The target is the phosphocarrier protein HPr from Streptomycetaceae.

Target sequence: MAETTVTIASPGGLRVRPASRIVQEAKGYVSDIRFLVDGKEASAKSLFSLQMLEMSHGKEIVIVANGHDEQTAVEAMAKLVESVVV

Starting nanobody, numbered sequentially along the chain: QLQLVESGGGLVQAGGSLRLSCTASGSVNIMGWFRQGPGKEREFVAYISSSGGTTYYADSVKGRFTISRDNAKNTLYLQMNSLKSEDTAVYYCAAEVGKNNLHNVWGKGTRVTVSS

Modelled complex:
Amino acid sequence: MAETTVTIASPGGLRVRPASRIVQEAKGYVSDIRFLVDGKEASAKSLFSLQMLEMSHGKEIVIVANGHDEQTAVEAMAKLVESVVV
Amino acid sequence: QLQLVESGGGLVQAGGSLRLSCTASGSVNIMGWFRQGPGKEREFVAYISSSGGTTYYADSVKGRFTISRDNAKNTLYLQMNSLKSEDTAVYYCAAEVGKNNLHNVWGKGTRVTVSS
């Protein structure tokens, strides 16, 4: 299991368009990838599940990956979240 | 290639009701609705699980909108009651498809205008 924490820098948060990019990237990894925000958890591979999380500006996301490529997955997810600035 | 076709949009007075439909041309898993109002970003409205047993709604529509699906007809519905001017938007059907849900598929949208 690999884990990292990132803060949402995007002023608009991670709404539908950024969330769609996250899902597309996450589906490229074998690992199970989860986002945790304010005690709620959702799969990073489901756009609909991510809609349950309040991913607004300044929130912390705990990214957890479990599987063969878990370390690469958490690093890629963290980098993607940090790259969103809208 | 999989297509999602929305219908049922139109002009309606505030306080009124409207029912949207979305028919999928092939097998889909989870389905849902998003919308984009004038000058706004696309926002989530509701989703429903493959079986229809689990639903989830955005706070702005809870208690007014009801999502449902008829798997025999491969059709998703959105019943919109107590409509407000802020519900004016293009409504998009979306679905997750494939064995590993590798793709989200989007419809082209149906326009809903709520007049005062």
């Amino acid at each position: 299991m690999a884990e990292t924490t990132v803060t949402i820098a995007s002023p608009g948060g991670l709404r539908v368009r950024p969330a769609s990019r996250i899902v597309q990237e996450a589906k490229g990894y074998v690992s199970d990838i989860r986002f945790l925000v304010d005690g709620k958890e959702a799969s990073a591979k489901s756009l609909f599940s991510l809609q349950m999380l309040e991913m607004s500006h300044g929130k912390e996301i705990v990214i957890v990956a479990n599987g063969h490529d878990e370390q690469t997955a958490v690093e890629a997810m963290a980098k993607l979240v940090e790259s969103v600035v809208v | 290639q999989l297509q999602l076709v929305e219908s049922g949009g139109g002009l309606v007075q505030a306080g009124g009701s409207l029912r949207l439909s979305c028919t999928a041309s092939g097998s889909v898993n989870i389905m849902g609705w998003f919308r984009q109002g004038p000058g706004k970003e696309r926002e989530f409205v509701a989703y429903i699980s493959s079986s229809g047993g689990t639903t989830y709604y955005a706070d702005s529509v809870k208690g007014r909108f009801t999502i449902s699906r008829d798997n025999a007809k491969n059709t998703l519905y959105l019943q919109m009651n107590s409509l407000k001017s802020e519900d004016t938007a293009v409504y998009y059907c979306a679905a997750e498809v494939g064995k590993n849900n590798l793709h989200n598929v989007w419809g082209k949208g149906t326009r809903v205008t709520v007049s005062s």

All structures here, and all verdicts on whether a change helps, harms or spares binding, are computed rather than measured.

## Trial 1: E96T and L102Y

Q: The nanobody's E96 hydrogen-bonds to target S46 and rests against target F48, while its L102 only grazes target K27. What do E96T and L102Y do?

A: The pair is predicted to be strongly deleterious, so the starting design remains the incumbent, or best so far. No reliable binding pose emerges. Threonine is shorter than glutamate and uncharged, so it may miss the hydrogen bond, though either substitution could be responsible.

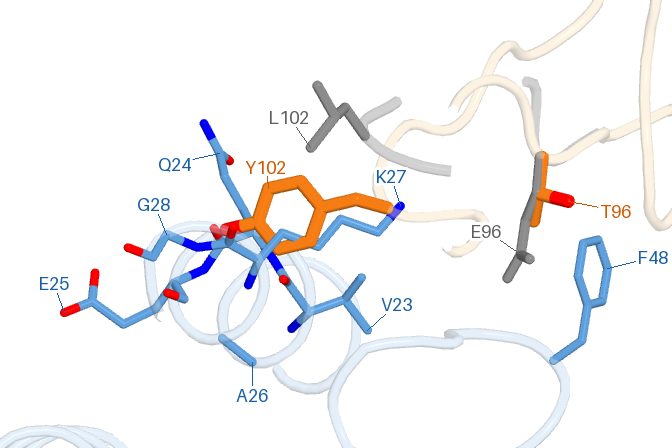
E96T and L102Y overlaid on the earlier pose near target K27 and F48, with old side chains gray, new ones orange and target residues blue. Dashes in these pictures mark polar contacts in a single prediction; only those that persist from model to model count as bonds in the text.

## Trial 2: E96S and N100L

Q: E96S puts a small hydroxyl side chain where glutamate meets target S46 and F48. N100L replaces a residue with no lasting target contact. How does this pair fare?

A: The prediction is strongly deleterious, and the incumbent stays. The model cannot place this variant with confidence. Serine can form hydrogen bonds, but glutamate's reach or charge may be needed here.

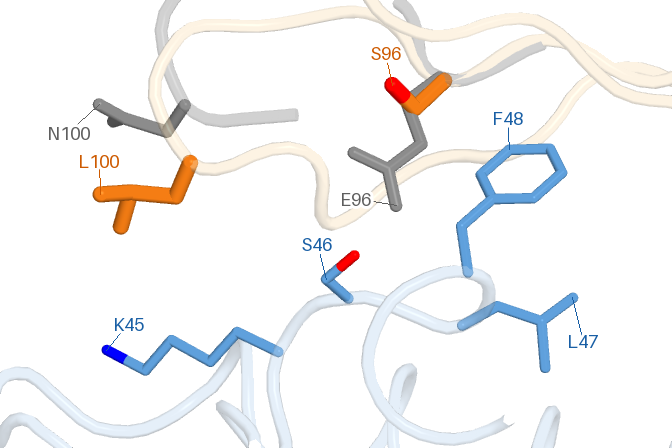
E96S and N100L overlaid on the earlier pose, beside target K45, S46, L47 and F48.

## Trial 3: N101G and L102Y

Q: The backbone of nanobody N101 hydrogen-bonds to target K27, which the nanobody's L102 lightly brushes. What follows from N101G with L102Y?

A: The change is predicted to be neutral and is not kept. G101 only skims target K45 and S46, while Y102 takes over the backbone bond and lies against target K27 and K45. The loop seems to trade one grip for a similar one. Tolerance of L102Y here also points toward E96T as the problem in trial 1.

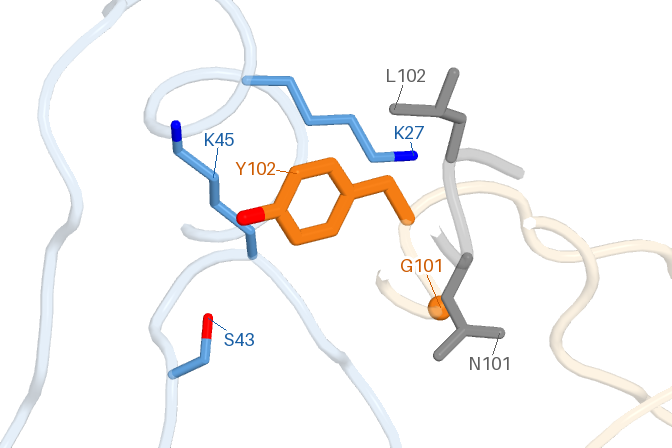
N101G and L102Y near target K27, S43 and K45, with the old binder overlaid on the new pose.

## Trial 4: N29D and N100R

Q: Neither N29 nor N100 of the nanobody touches the target consistently. What happens when N29D adds a negative charge and N100R a positive one?

A: Together they are predicted to be beneficial, and both enter the incumbent. Neither new side chain makes a steady contact with HPr, so their contacts do not explain the gain.

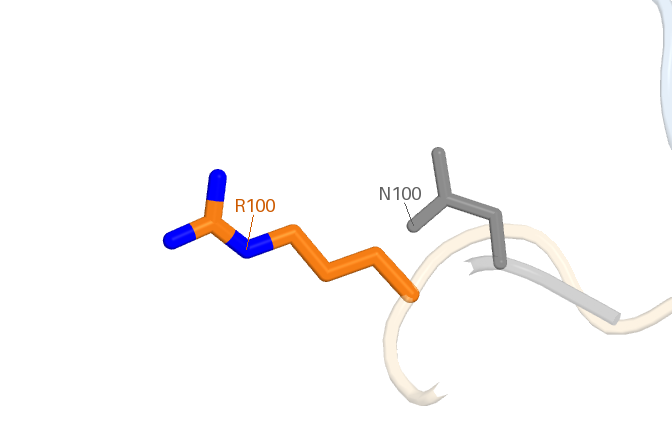
N100R, with no target residue close enough to be drawn.

## Trial 5: S50G and N104K

Q: Nanobody S50 has no regular partner on the target, and N104 leans on target L47. What is the effect of S50G and N104K?

A: This pair comes out as strongly deleterious in the prediction and is dropped. There is no trustworthy pose to inspect. Lysine's length or positive charge may suit this spot poorly, or glycine may loosen its loop.

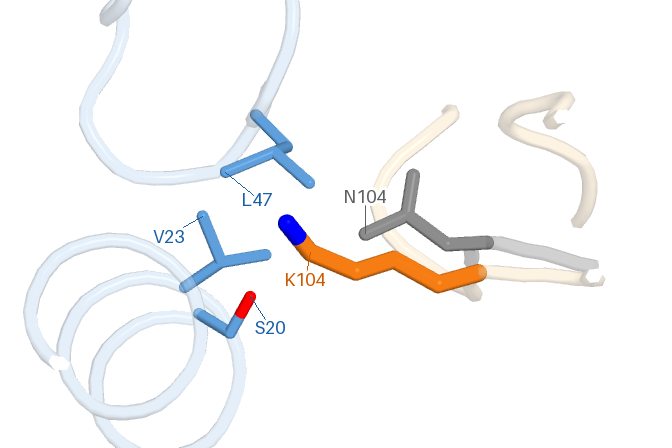
N104K overlaid on the earlier pose, near target S20, V23 and L47.

## Trial 6: Y56H and E96S

Q: In the incumbent, Y56 lies against target M52. E96 contacts target S46 and F48, hydrogen-bonding to that serine and to the backbone of target L47 and F48. How do Y56H and E96S compare?

A: They are predicted to be strongly deleterious, and neither is kept. The binding pose is uncertain. A carboxylate is well suited to accepting bonds from a hydroxyl and neighboring backbone amides at once, an arrangement serine probably cannot reproduce. The histidine's contribution is unknown.

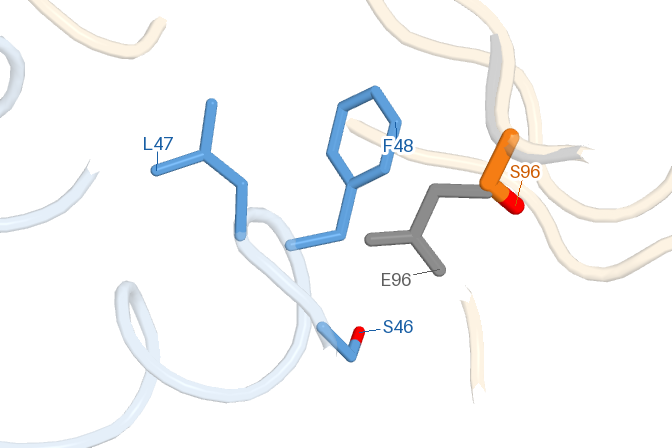
E96S overlaid on the earlier pose, beside target S46, L47 and F48.

## Trial 7: E96F and L102M

Q: E96F swaps the glutamate bonded to target S46, L47 and F48 for an aromatic ring. L102M alters a residue whose backbone now bonds to target K27. What is the result?

A: A strongly deleterious effect is predicted, leaving the incumbent in place. The model finds no convincing complex. Phenylalanine could in principle stack against target F48, but its ring cannot replace glutamate's hydrogen bonds, which is the likelier source of trouble.

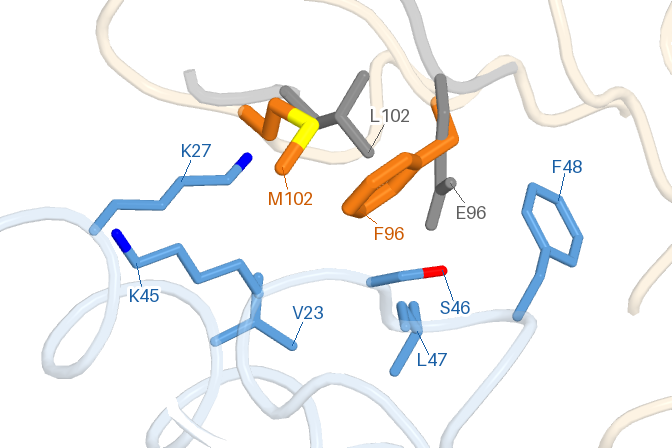
E96F and L102M overlaid on the earlier pose, near target K27, S46, L47 and F48.

## Trial 8: Y56F and E96F

Q: Y56F removes the hydroxyl from the ring touching target M52. What if it accompanies E96F, at the position bonded to target S46 and the adjoining backbone?

A: The variant is predicted to be strongly deleterious and is set aside. It too lacks a dependable pose. E96F has now fared poorly with two different partners, which suggests that the lost carboxylate is the common cause.

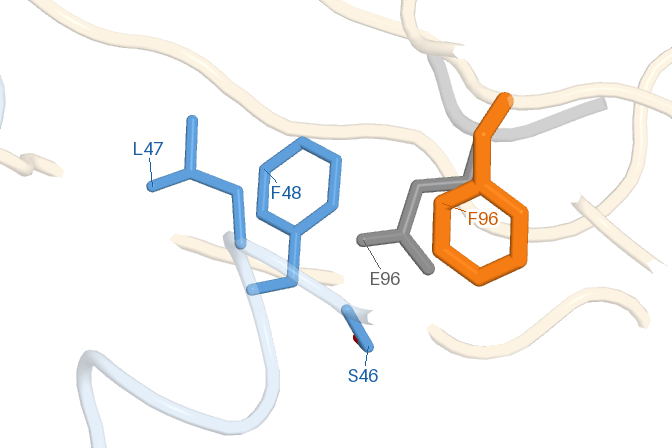
E96F overlaid on the earlier pose, next to target S46, L47 and F48.

## Trial 9: A94F and H103T

Q: Nanobody A94 just reaches target F48, and H103 makes glancing contact with target K27. What comes of A94F and H103T?

A: The pair is predicted to be strongly beneficial, and both substitutions are carried forward. F94 presses against target L47 and F48, while T103 still only grazes target K27. The ring plausibly fills space that alanine leaves beside two hydrophobic side chains, although this trial cannot separate its effect from the threonine's.

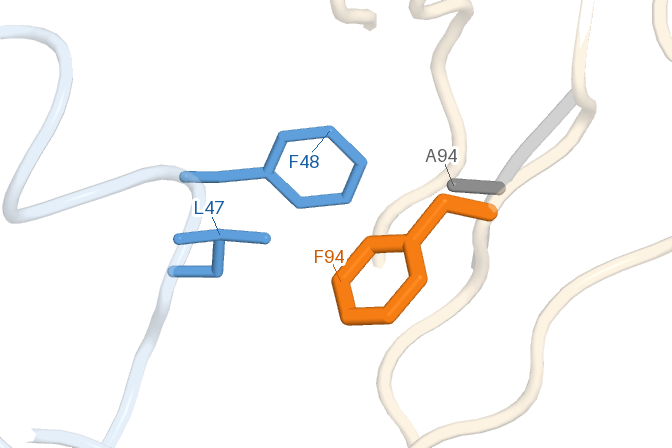
A94F beside target L47 and F48.

## Trial 10: G32V and E96G

Q: G32V adds a branched side chain where the nanobody brushes target F48, and E96G removes the one bonded to target S46, L47 and F48. How does the exchange turn out?

A: It is predicted to be strongly deleterious, so the incumbent stands. The variant cannot be positioned reliably. Glycine has no side chain to supply those bonds, and valine may also crowd target F48.

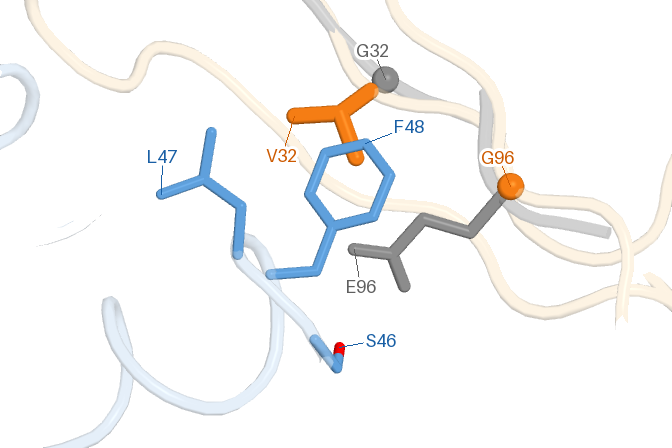
G32V and E96G overlaid on the earlier pose, near target S46, L47 and F48.

## Trial 11: F94I and L102W

Q: Nanobody F94 covers target L47 and F48. L102 touches target S46 and bonds through its backbone to target K27. What do F94I and L102W bring?

A: The computed effect is strongly deleterious, and both are discarded. I94 keeps target F48 but loses target L47. W102 preserves the backbone bond and shifts its packing to target K45. Isoleucine may be too short to span both hydrophobic residues, though the bulky tryptophan could share the blame.

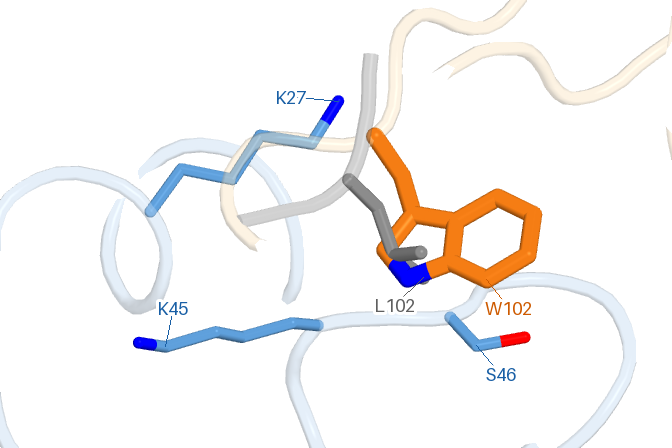
L102W beside target K27, K45 and S46.

## Trial 12: I30M and E96L

Q: Nanobody I30 and E96 both touch target F48, and the glutamate also bonds to target S46 and the nearby backbone. What happens with I30M and E96L?

A: The predicted outcome is strongly deleterious, and the incumbent is unchanged. The nanobody adopts a different pose, with M30 against target V62 and L96 against target M1. Leucine's side chain cannot hydrogen-bond, so the move fits the idea that E96 helps fix where the nanobody sits.

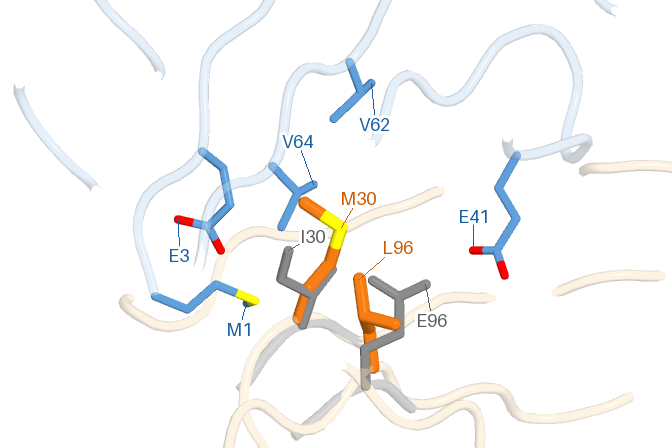
I30M and E96L near target M1 and V62, with the old binder overlaid on the new pose.

## Trial 13: Y56M and F94M

Q: Nanobody Y56 rests on target M52, and F94 on target L47 and F48. What if Y56M and F94M turn both rings into flexible chains?

A: This is predicted to be deleterious, though less severely than trial 12, and is not adopted. Both methionines keep their predecessors' partners, but nanobody R42 loses contact with target V16. Flexible chains may fit these surfaces less snugly than flat rings, at either position or both.

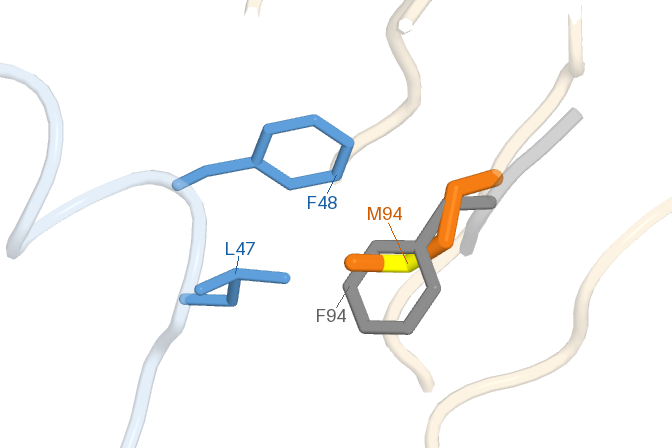
F94M next to target L47 and F48.

## Trial 14: M31R and Y56F

Q: Nanobody M31 scarcely meets target F48, while Y56 sits against target M52. How does the design respond to M31R and Y56F?

A: The substitutions are predicted to be strongly deleterious, and the incumbent holds. F56 still touches target M52. R31 now lies against target F48 while nanobody I30 loses that contact, and N104 gains a hydrogen bond to target K27. A charged arginine may be displacing a better hydrophobic partner, but the missing tyrosine hydroxyl could also matter.

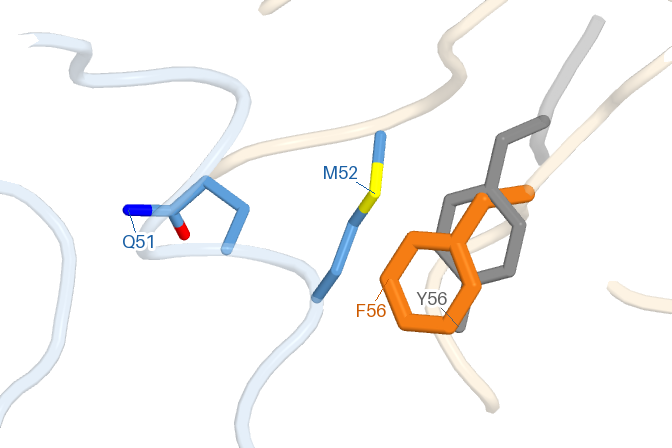
Y56F beside target Q51 and M52.

## Trial 15: I30Y and L102F

Q: Nanobody I30 contacts target F48, and L102 touches target S46 while its backbone bonds to target K27. What do the rings of I30Y and L102F change?

A: The prediction is neutral, so the incumbent is retained. Both new residues preserve the old contacts, and F102 adds one with target K45. These positions appear to have room for larger side chains, but the added bulk brings no evident advantage.

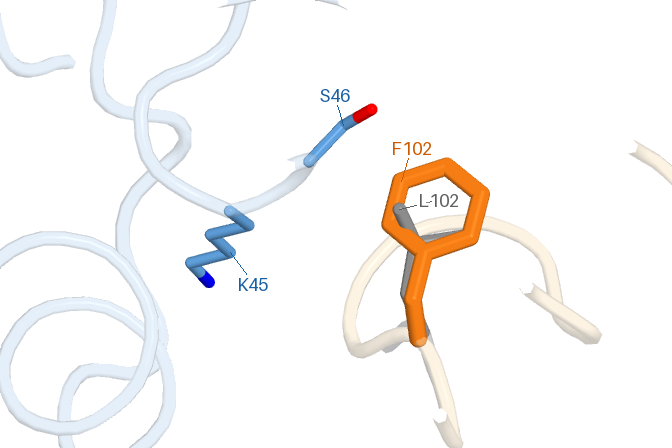
L102F near target K45 and S46.

## Trial 16: F94I and R100E

Q: F94I shortens the side chain lying on target L47 and F48, and R100E reverses the charge of one that grazes target K45. Where does that leave the design?

A: The pair is predicted to be strongly deleterious and is rejected. I94 again reaches only target F48, and E100 forms no salt bridge with target K45. Nanobody W106 also loses target L47, and R42 loses target V16. The echo of trial 11 suggests that poor coverage of target L47 is costly.

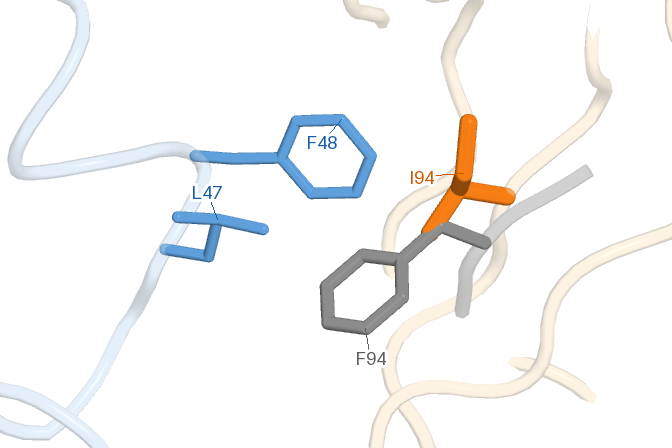
F94I beside target L47 and F48.

## Trial 17: I30A and N104D

Q: Nanobody I30 rests against target F48, and N104 by now only brushes target V23 and K27. What is the effect of I30A with N104D?

A: It is predicted to be beneficial, and both substitutions join the incumbent. A30 still touches target F48, while D104 forms a salt bridge with target K27. Aspartate has nearly the shape of asparagine but adds a charge complementary to lysine. That is the likely source of the gain, though neither substitution is tested alone.

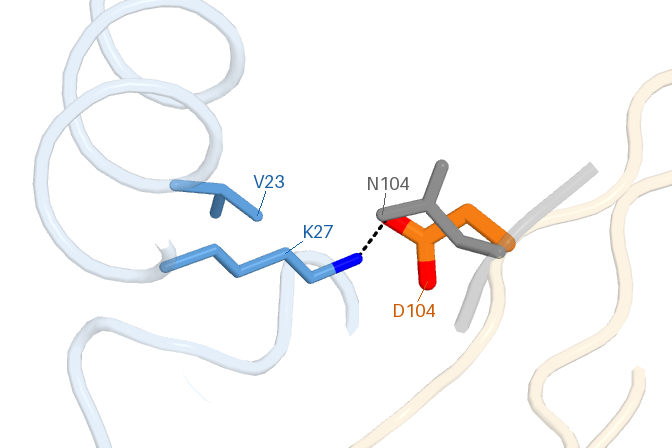
N104D near target V23 and K27.

## Trial 18: F94A and K99S

Q: F94A restores the original alanine at the position covering target L47 and F48. K99S replaces a residue with no consistent target contact. How do they fare?

A: They are computed to be strongly deleterious, and the incumbent stays. A94 touches only target F48. Nanobody F44 loses its contact with that residue, and E96 loses its bonds to the backbone of target L47 and F48. The ring at 94 may therefore help seat its neighbors, although an effect of K99S cannot be excluded.

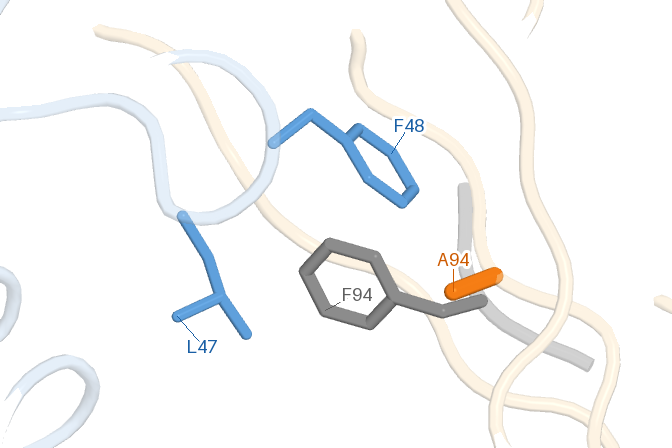
F94A next to target L47 and F48.

## Trial 19: F94A and E96L

Q: Nanobody F94 meets the side chains of target L47 and F48, while E96 bonds to their backbone and to target S46. What do F94A and E96L do together?

A: The combination is predicted to be strongly deleterious and is not kept. A94 merely grazes target F48, and L96 lies against it without hydrogen bonds. Nanobody A30 loses target F48, F34 loses target V16, and L102 loses its bond to target K27. New contacts from nanobody E41, F44 and N101 to target R17, M52 and D32, respectively, apparently cannot make up for the disrupted center.

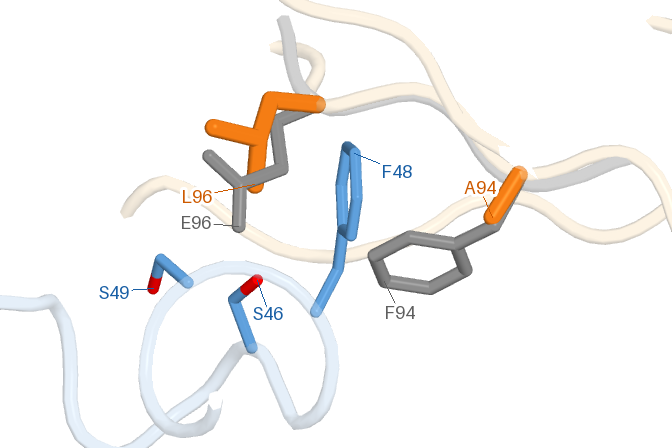
F94A and E96L near target S46, F48 and S49, with the old binder overlaid on the new pose.

## What the predictions favor

The best design is the incumbent from trial 17, carrying N29D, I30A, A94F, N100R, H103T and N104D. Relative to the start, this set is predicted to be strongly beneficial, and the interface is modelled with confidence.

Final sequence: QLQLVESGGGLVQAGGSLRLSCTASGSVDAMGWFRQGPGKEREFVAYISSSGGTTYYADSVKGRFTISRDNAKNTLYLQMNSLKSEDTAVYYCFAEVGKRNLTDVWGKGTRVTVSS

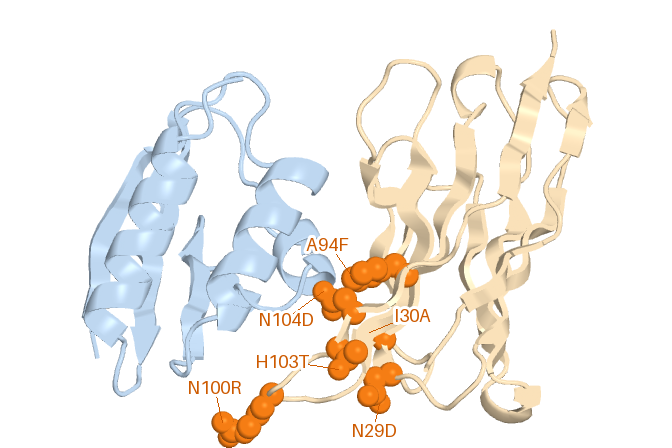
The whole final complex, with HPr pale blue, the nanobody pale orange and side chains that differ from the start shown as orange spheres.

The predictions favor a binder that surrounds target L47 and F48 with aromatic side chains. Phenylalanine at nanobody position 94 reaches both, supported by nanobody F34, F44, Y47 and W106. Farther out, Y56 covers target M52 and R42 touches target V16.

They also favor two acidic residues on the binder: glutamate at 96, to hydrogen-bond with target S46 and the backbone just beyond it, and aspartate at 104, to pair with target K27. Nanobody positions 30 and 102 look more forgiving. The first accepts side chains from alanine to tyrosine, and the second bonds to target K27 through its backbone.

The main thing to avoid is replacing E96, since every variant lacking it is predicted to be strongly deleterious. Alanine or isoleucine at 94 is similarly disfavored, and methionine less severely. N104K, M31R and replacements of Y56 also deserve caution. Because substitutions always come in pairs here, the firmest guidance is the pattern that recurs across partners: keep the ring at 94 and the carboxylate at 96.